Interviewer: An exposed tryptophan sits on a strand in the middle of this site on gamma-glutamylcyclotransferase. Here is the target sequence: MSHVIYAGYGSNLPKERFLAYIKGGTFMGIHYEGCRDKTEPESIGWMWVPYRVYFAKSSGRWNNQGVAFLSCEKETDSEYHAVVRLWKIKESQLEDLQRQEGKGWYGEIITLGEKDGLKILTFTGCWYDEKKTHPPSSIWMFLKKD

And here is the starting minibinder: QWRLISLYKGSTKSIRILRDGDQFLVLLERKNENGVLEIEEGEVVSSLEELSKATKKAIKKAAKDPEFRASVQ

Computed backbone of the complex, before any changes:
């Protein structure tokens, strides 16, 4: 059975939450279905990745809170690079992890690198709200006059 | 979202502490041969008591490096 390295970020950094996604069970009052293959993942370590964590898919509900994603484009400012936690897992477990995260929101797979001949992968979505603000021409002339 | 709240920096080792709500992440980092920081160890904890223990553990490991020990005095 081939293996991959899965990179967790954001709220998935705690070991117990990730293990619940694999083995199933309850973590902090939330029930996790788990993977069909419950093979114990191997802890590989931690890594900085050249991607930013952003929040999106705010429901418009009570507190408009979004959920975490990694940016789909690389982040050039290292101050905003994300930390990920690395787990060696069976390749067959990827589908079950993505299903539990929600394939509609986390349908993008990013390859973050390679270690020991194994691809490092994670799930995200490309929902980053790009707001490009350009001053009008008159504002441009005004700002340049200091 | 995980935000940096503390940094203890030596010449070859550093410790970063990040916070996300009620959780803390303690990172022990080491500078490799090319001057690039790599994460040597990480630990997520959920209380101030656990944070204190994790931080002391990380400092003890980093302080085996005399340069780090001098920088945090």

What surrounds that tryptophan?

Designer: It is the target's Trp46, followed by Met47 and Trp48. The binder lays its third and fourth strands over this stretch, while its N-terminus reaches the target's Gly10, Leu13 and Phe55. Every structure and outcome here is a computed prediction, untested by experiment.

Interviewer: The first variant changes binder glutamate 29 to arginine and glutamate 41 to lysine. Glu29 hydrogen-bonds to the target's Trp48, and Glu41 grazes Trp46. Does this cost us any binding?

Designer: Yes, a great deal of predicted binding, and no reliable pose emerges. Two charges reverse together, so neither can be singled out.

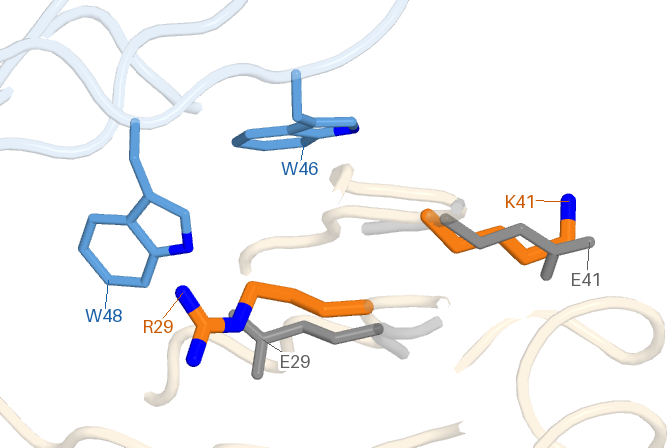
Glutamate 29 to arginine and glutamate 41 to lysine, overlaid on the earlier pose by Trp46 and Trp48, with old side chains gray, new ones orange and target residues blue. In every panel, a dashed line is a polar contact in that particular model; only those that persist from model to model count as bonds in the text.

Interviewer: Next, leucine 27 to arginine with glutamate 29 to aspartate. The binder's Leu27 rests against both target tryptophans, beside the Glu29 hydrogen bond. Gain, loss or wash?

Designer: A large predicted loss, with the binder's placement uncertain. Arginine may bring charge into a greasy contact, and aspartate may be too short to reach Trp48.

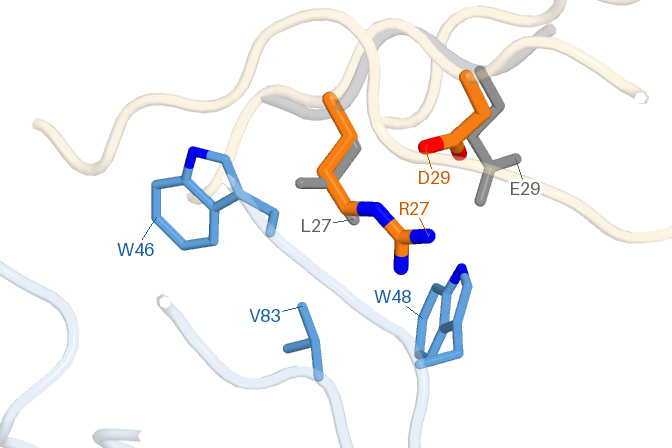
Leucine 27 to arginine and glutamate 29 to aspartate, overlaid on the earlier pose near Trp46 and Trp48.

Interviewer: Take leucine 25 to lysine with isoleucine 39 to valine. Binder Leu25 lies on Trp46, and Ile39 spans Trp46, Met47 and Trp48. Is the association less stable?

Designer: Much less stable in the model, which settles on no arrangement. Adding a charge and removing a methyl group could each weaken the nonpolar cover over Trp46.

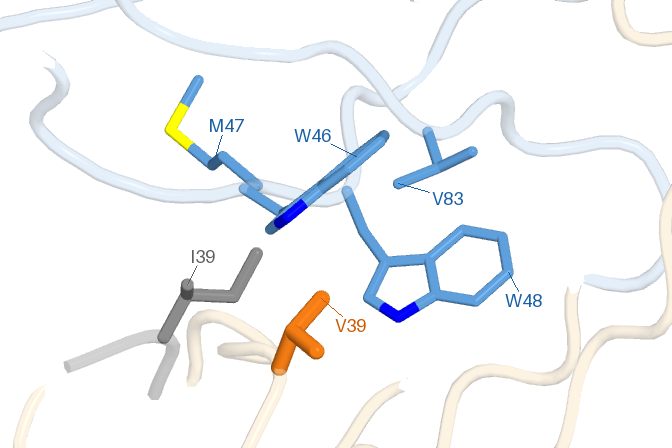
Isoleucine 39 to valine beside the target's Trp46, Met47 and Trp48.

Interviewer: What about glutamate 29 to arginine alone, at the hydrogen bond to Trp48? Is the target held less tightly?

Designer: Far less tightly, by prediction, and without a dependable pose. So this replacement is damaging even without Lys41. Glutamate can accept a hydrogen bond from the indole NH, whereas arginine's side chain is a donor, which likely explains it.

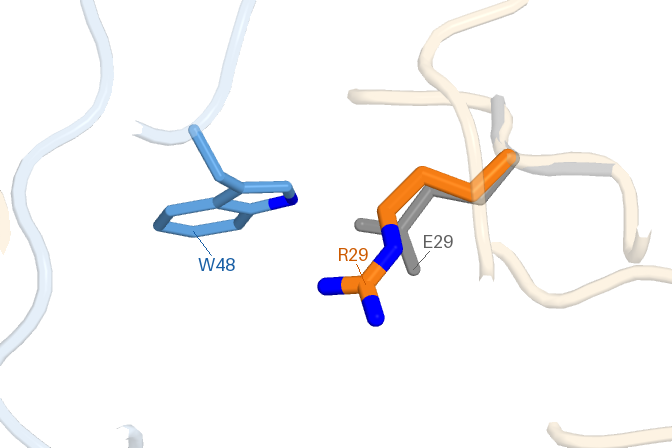
Glutamate 29 to arginine, overlaid on the earlier pose next to Trp48.

Interviewer: Is leucine 27 to methionine, where the binder meets both tryptophans, likely to make it stickier?

Designer: No, it is predicted to be less sticky. Met27 keeps Trp48 but lets go of Trp46. Branched leucine seems to bridge the rings better than a slender, flexible chain.

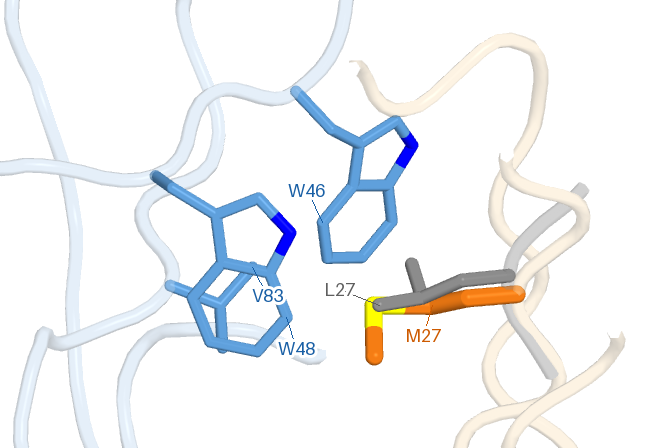
Leucine 27 to methionine near the target's Trp46 and Trp48.

Interviewer: The binder's Arg16, on the second strand, only brushes Trp48, while Ile39 covers Trp46 through Trp48. True or false: arginine 16 to isoleucine with isoleucine 39 to valine boosts affinity.

Designer: False; computed affinity falls steeply and the docking becomes uncertain. Both variants with Val39 fare badly, but each includes another replacement, so valine's share is unknown.

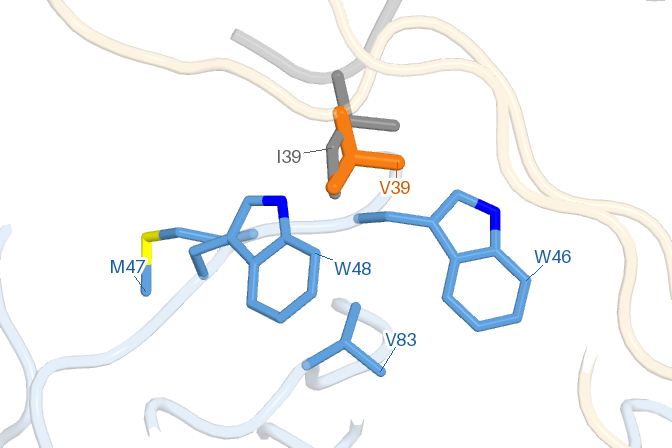
Isoleucine 39 to valine against Trp46, Met47 and Trp48.

Interviewer: Binder Gly42, on the fourth strand, makes only glancing contact with Trp46. Does glycine 42 to asparagine cost anything?

Designer: Yes, heavily in the prediction, and no trustworthy pose remains. Perhaps a side chain keeps this strand from approaching the target, or the backbone needs glycine's flexibility.

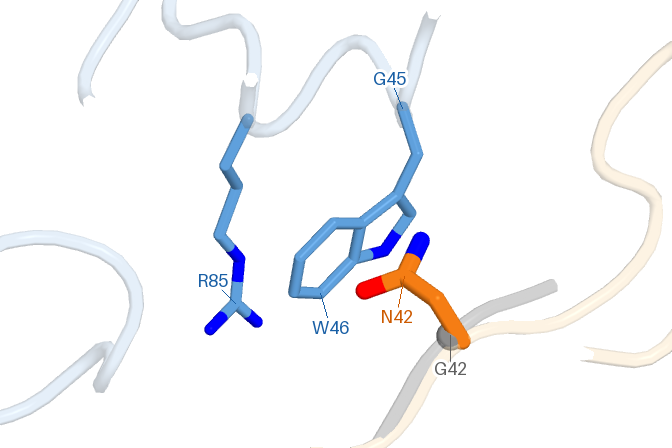
Glycine 42 to asparagine, overlaid on the earlier pose near Gly45, Trp46 and Arg85.

Interviewer: Now arginine 16 to methionine by itself, at that faint contact with Trp48. Gain, loss or wash?

Designer: A large modelled loss, with no firm placement. So slight a contact doesn't explain it. Arginine might support the binder's own sheet or hold a neighboring side chain in position.

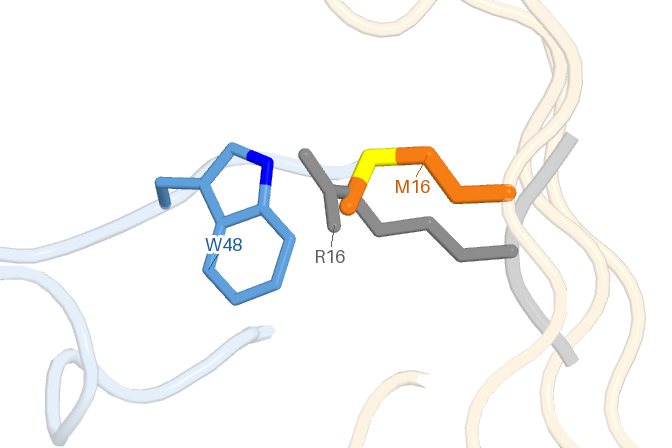
Arginine 16 to methionine beside the target's Trp48.

Interviewer: Binder Ser6, on the first strand, has no lasting contact with the target. Does serine 6 to arginine destabilize the association?

Designer: No, the predicted association becomes more stable, and this variant is now the running best. Arg6 makes no lasting contact either, so any benefit is presumably indirect, through the fold or overall charge.

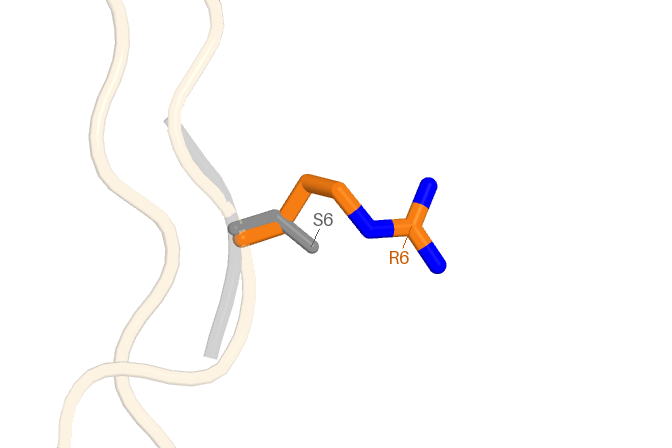
Serine 6 to arginine, with no target residue near enough to draw.

Interviewer: With Arg6 kept, consider isoleucine 39 to serine and valine 44 to isoleucine. Ile39 covers the tryptophan strand, and binder Val44 now sits against the target's Leu13 and Pro14. Is the target bound less tightly?

Designer: Yes, far less tightly in the model, which cannot place the binder with confidence. Small, polar serine probably leaves the rings uncovered, though Ile44 could also crowd the loop.

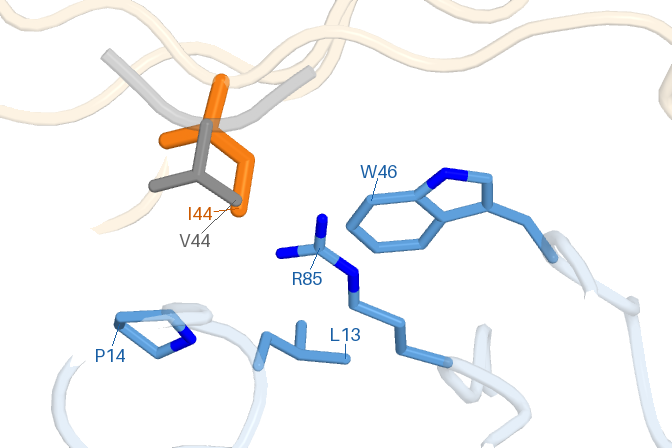
Valine 44 to isoleucine among Leu13, Pro14, Trp46 and Arg85.

Interviewer: The binder's Gln1 leans on the target's Phe55, and Gly42 skims Trp46. Would glutamine 1 to glycine with glycine 42 to alanine be stickier?

Designer: No, it is expected to be far less sticky, and its pose is unresolved. Gly1 has no side chain to offer Phe55, while Ala42 may meet the same difficulty as asparagine. Either could be responsible.

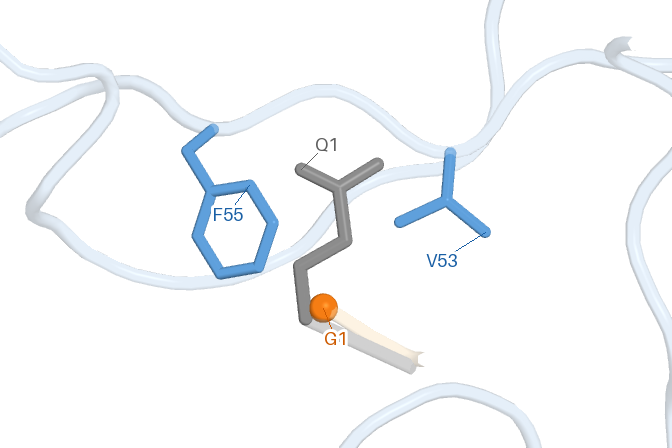
Glutamine 1 to glycine, overlaid on the earlier pose near Val53 and Phe55.

Interviewer: In the running best, Leu25 touches the target's Trp46 and Val83, while Ala70, in the binder's second helix, has no persistent target contact. True or false: leucine 25 to valine with alanine 70 to proline raises affinity.

Designer: False; predicted affinity drops. Val25 retains Trp46 but loses Val83, although Val44 picks up Trp46. Pro70 stays clear of the target. Valine's shorter reach or proline's disturbance of the helix could account for the drop.

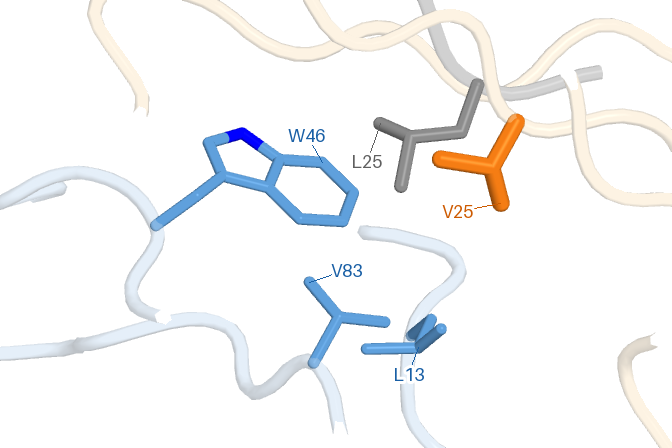
Leucine 25 to valine near Leu13, Trp46 and Val83.

Interviewer: Then glutamine 1 to isoleucine, at the Phe55 contact, with leucine 25 to proline, over Trp46 and Val83. Any cost in binding?

Designer: Yes, a severe predicted cost, with no convincing complex. Proline lacks the backbone NH used in strand pairing, making it the likelier culprit, but Ile1 can't be judged separately.

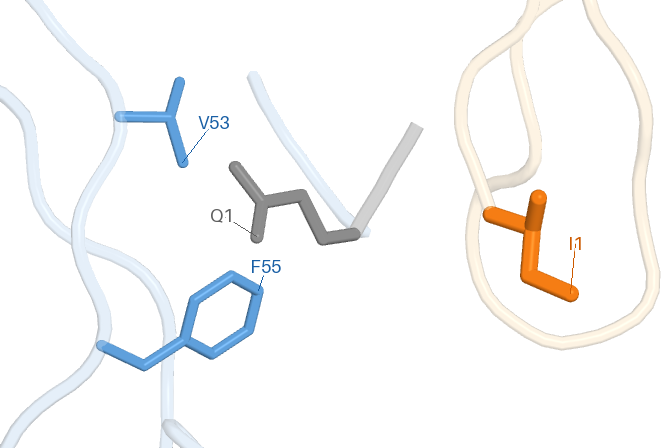
Glutamine 1 to isoleucine, overlaid on the earlier pose by Val53 and Phe55.

Interviewer: And glutamine 1 to methionine alone, again facing Phe55. Gain, loss or wash?

Designer: A computed gain, so Met1 joins Arg6 in the running best. It keeps the Phe55 contact, and Val44 adds one with Trp46. Methionine has a reach similar to glutamine's without the polar amide, which plausibly suits an aromatic ring.

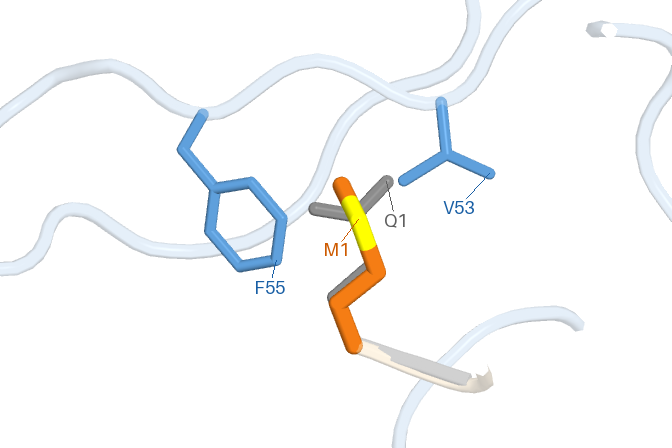
Glutamine 1 to methionine beside the target's Val53 and Phe55.

Interviewer: Arg16 lightly touches Trp48, and Val44 now nestles among Leu13, Pro14 and Trp46. Do arginine 16 to leucine and valine 44 to tryptophan make the association less stable?

Designer: Yes, far less stable as modelled, with no clear binding mode. Tryptophan may be too bulky for that niche, but losing Arg16 is already harmful with methionine there, so the blame is unclear.

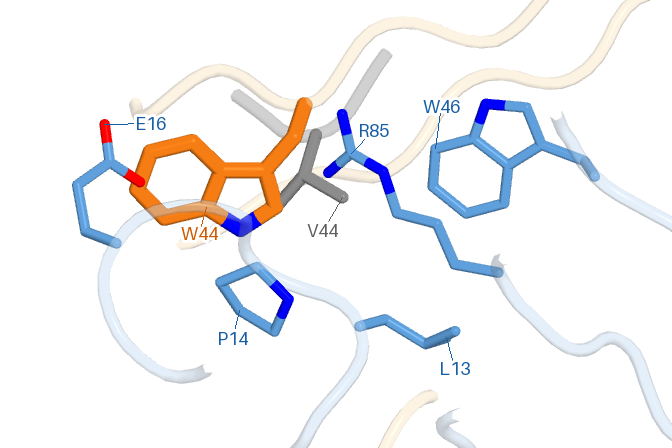
Valine 44 to tryptophan near Leu13, Pro14, Glu16, Trp46 and Arg85 of the target.

Interviewer: Isoleucine 39 to leucine swaps one isomer for another over Trp46, Met47 and Trp48. Is the target held less tightly?

Designer: Yes, and the predicted drop is large. Leu39 touches the same residues, yet Val44 loses Trp46. Isoleucine branches next to the backbone, which favors strands and may set the neighboring packing more precisely.

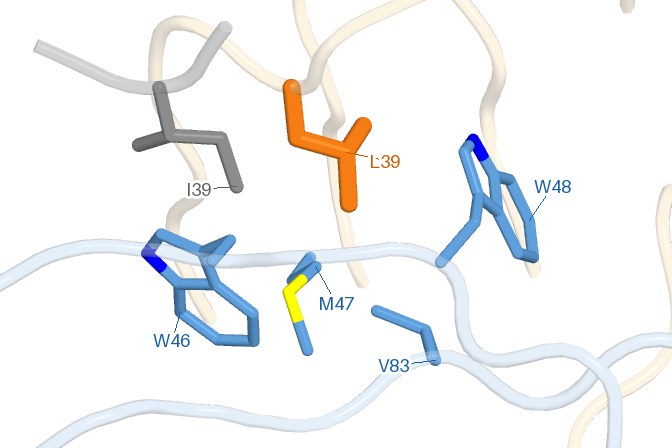
Isoleucine 39 to leucine against the target's Trp46, Met47 and Trp48.

Interviewer: Binder Leu7, on the first strand, has no consistent target contact. Is leucine 7 to tyrosine likely to be stickier?

Designer: No, predicted stickiness is about unchanged. The pose shifts, but Tyr7 finds no steady partner on the target. The running best keeps leucine.

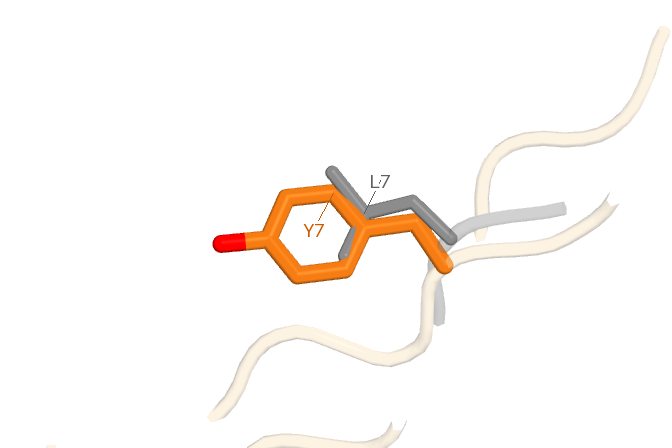
Leucine 7 to tyrosine, with the old binder overlaid on the new pose and no target residue near enough to draw.

Interviewer: The binder's Gln23 just reaches Pro14, and its Leu37 just reaches Trp48. True or false: glutamine 23 to tyrosine with leucine 37 to isoleucine boosts affinity.

Designer: True, predicted affinity rises, and both replacements are kept. Tyr23 settles against the target's Pro14, Phe27 and Met28, while Ile37 remains marginal at Trp48. An aromatic ring suits that nonpolar patch and is the likelier contributor, though neither replacement appears alone.

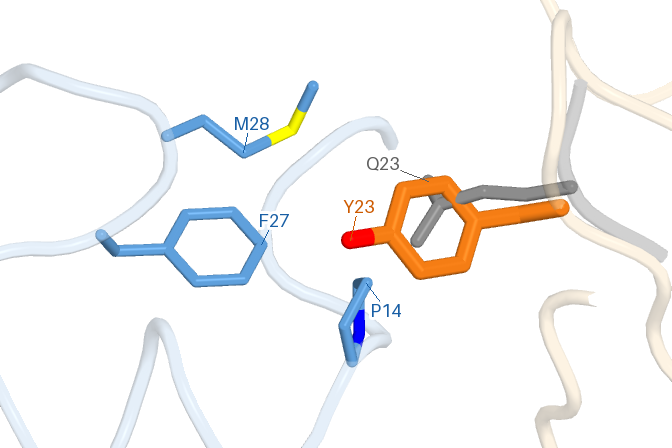
Glutamine 23 to tyrosine beside the target's Pro14, Phe27 and Met28.

Interviewer: Which design is best overall?

Designer: That one, carrying Met1, Arg6, Tyr23 and Ile37. It is predicted to bind far better than the start, with a confidently modelled interface. Its sequence is: MWRLIRLYKGSTKSIRILRDGDYFLVLLERKNENGVIEIEEGEVVSSLEELSKATKKAIKKAAKDPEFRASVQ

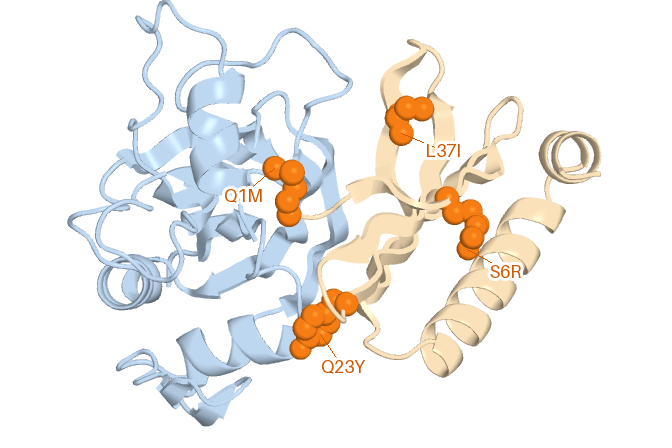
The final complex, with the target pale blue, the binder pale orange and side chains that differ from the start shown as orange spheres.

Interviewer: So what does this target want from a binder?

Designer: The predictions favor a closely fitted nonpolar cover for its Trp46 and Trp48. On the binder, that means Leu25 reaching Trp46 and Val83, Leu27 bridging the rings, Ile39 lying along Trp46 through Trp48, and compact Val44 among Leu13, Pro14 and Trp46. Glu29 supplies a hydrogen bond to Trp48, and Gly42 makes a backbone hydrogen bond to Trp46 in the final design.

Around that core, they favor methionine at position 1 against Phe55 and probably an aromatic at 23 against Pro14, Phe27 and Met28. The binder's Trp2, never varied, packs against Gly10 and Leu13 and hydrogen-bonds to the Gly10 backbone. Arginine is favored at 6 and 16 for reasons the contacts don't reveal.

They disfavor a positive charge at 29 and, most likely, any side chain at 42. Charged or polar residues in the nonpolar core, proline in its strands and extra bulk at 44 also look risky, though those appear only in paired replacements. Even methionine at 27 or leucine at 39 lowers predicted binding, so shape seems to matter here as much as hydrophobicity.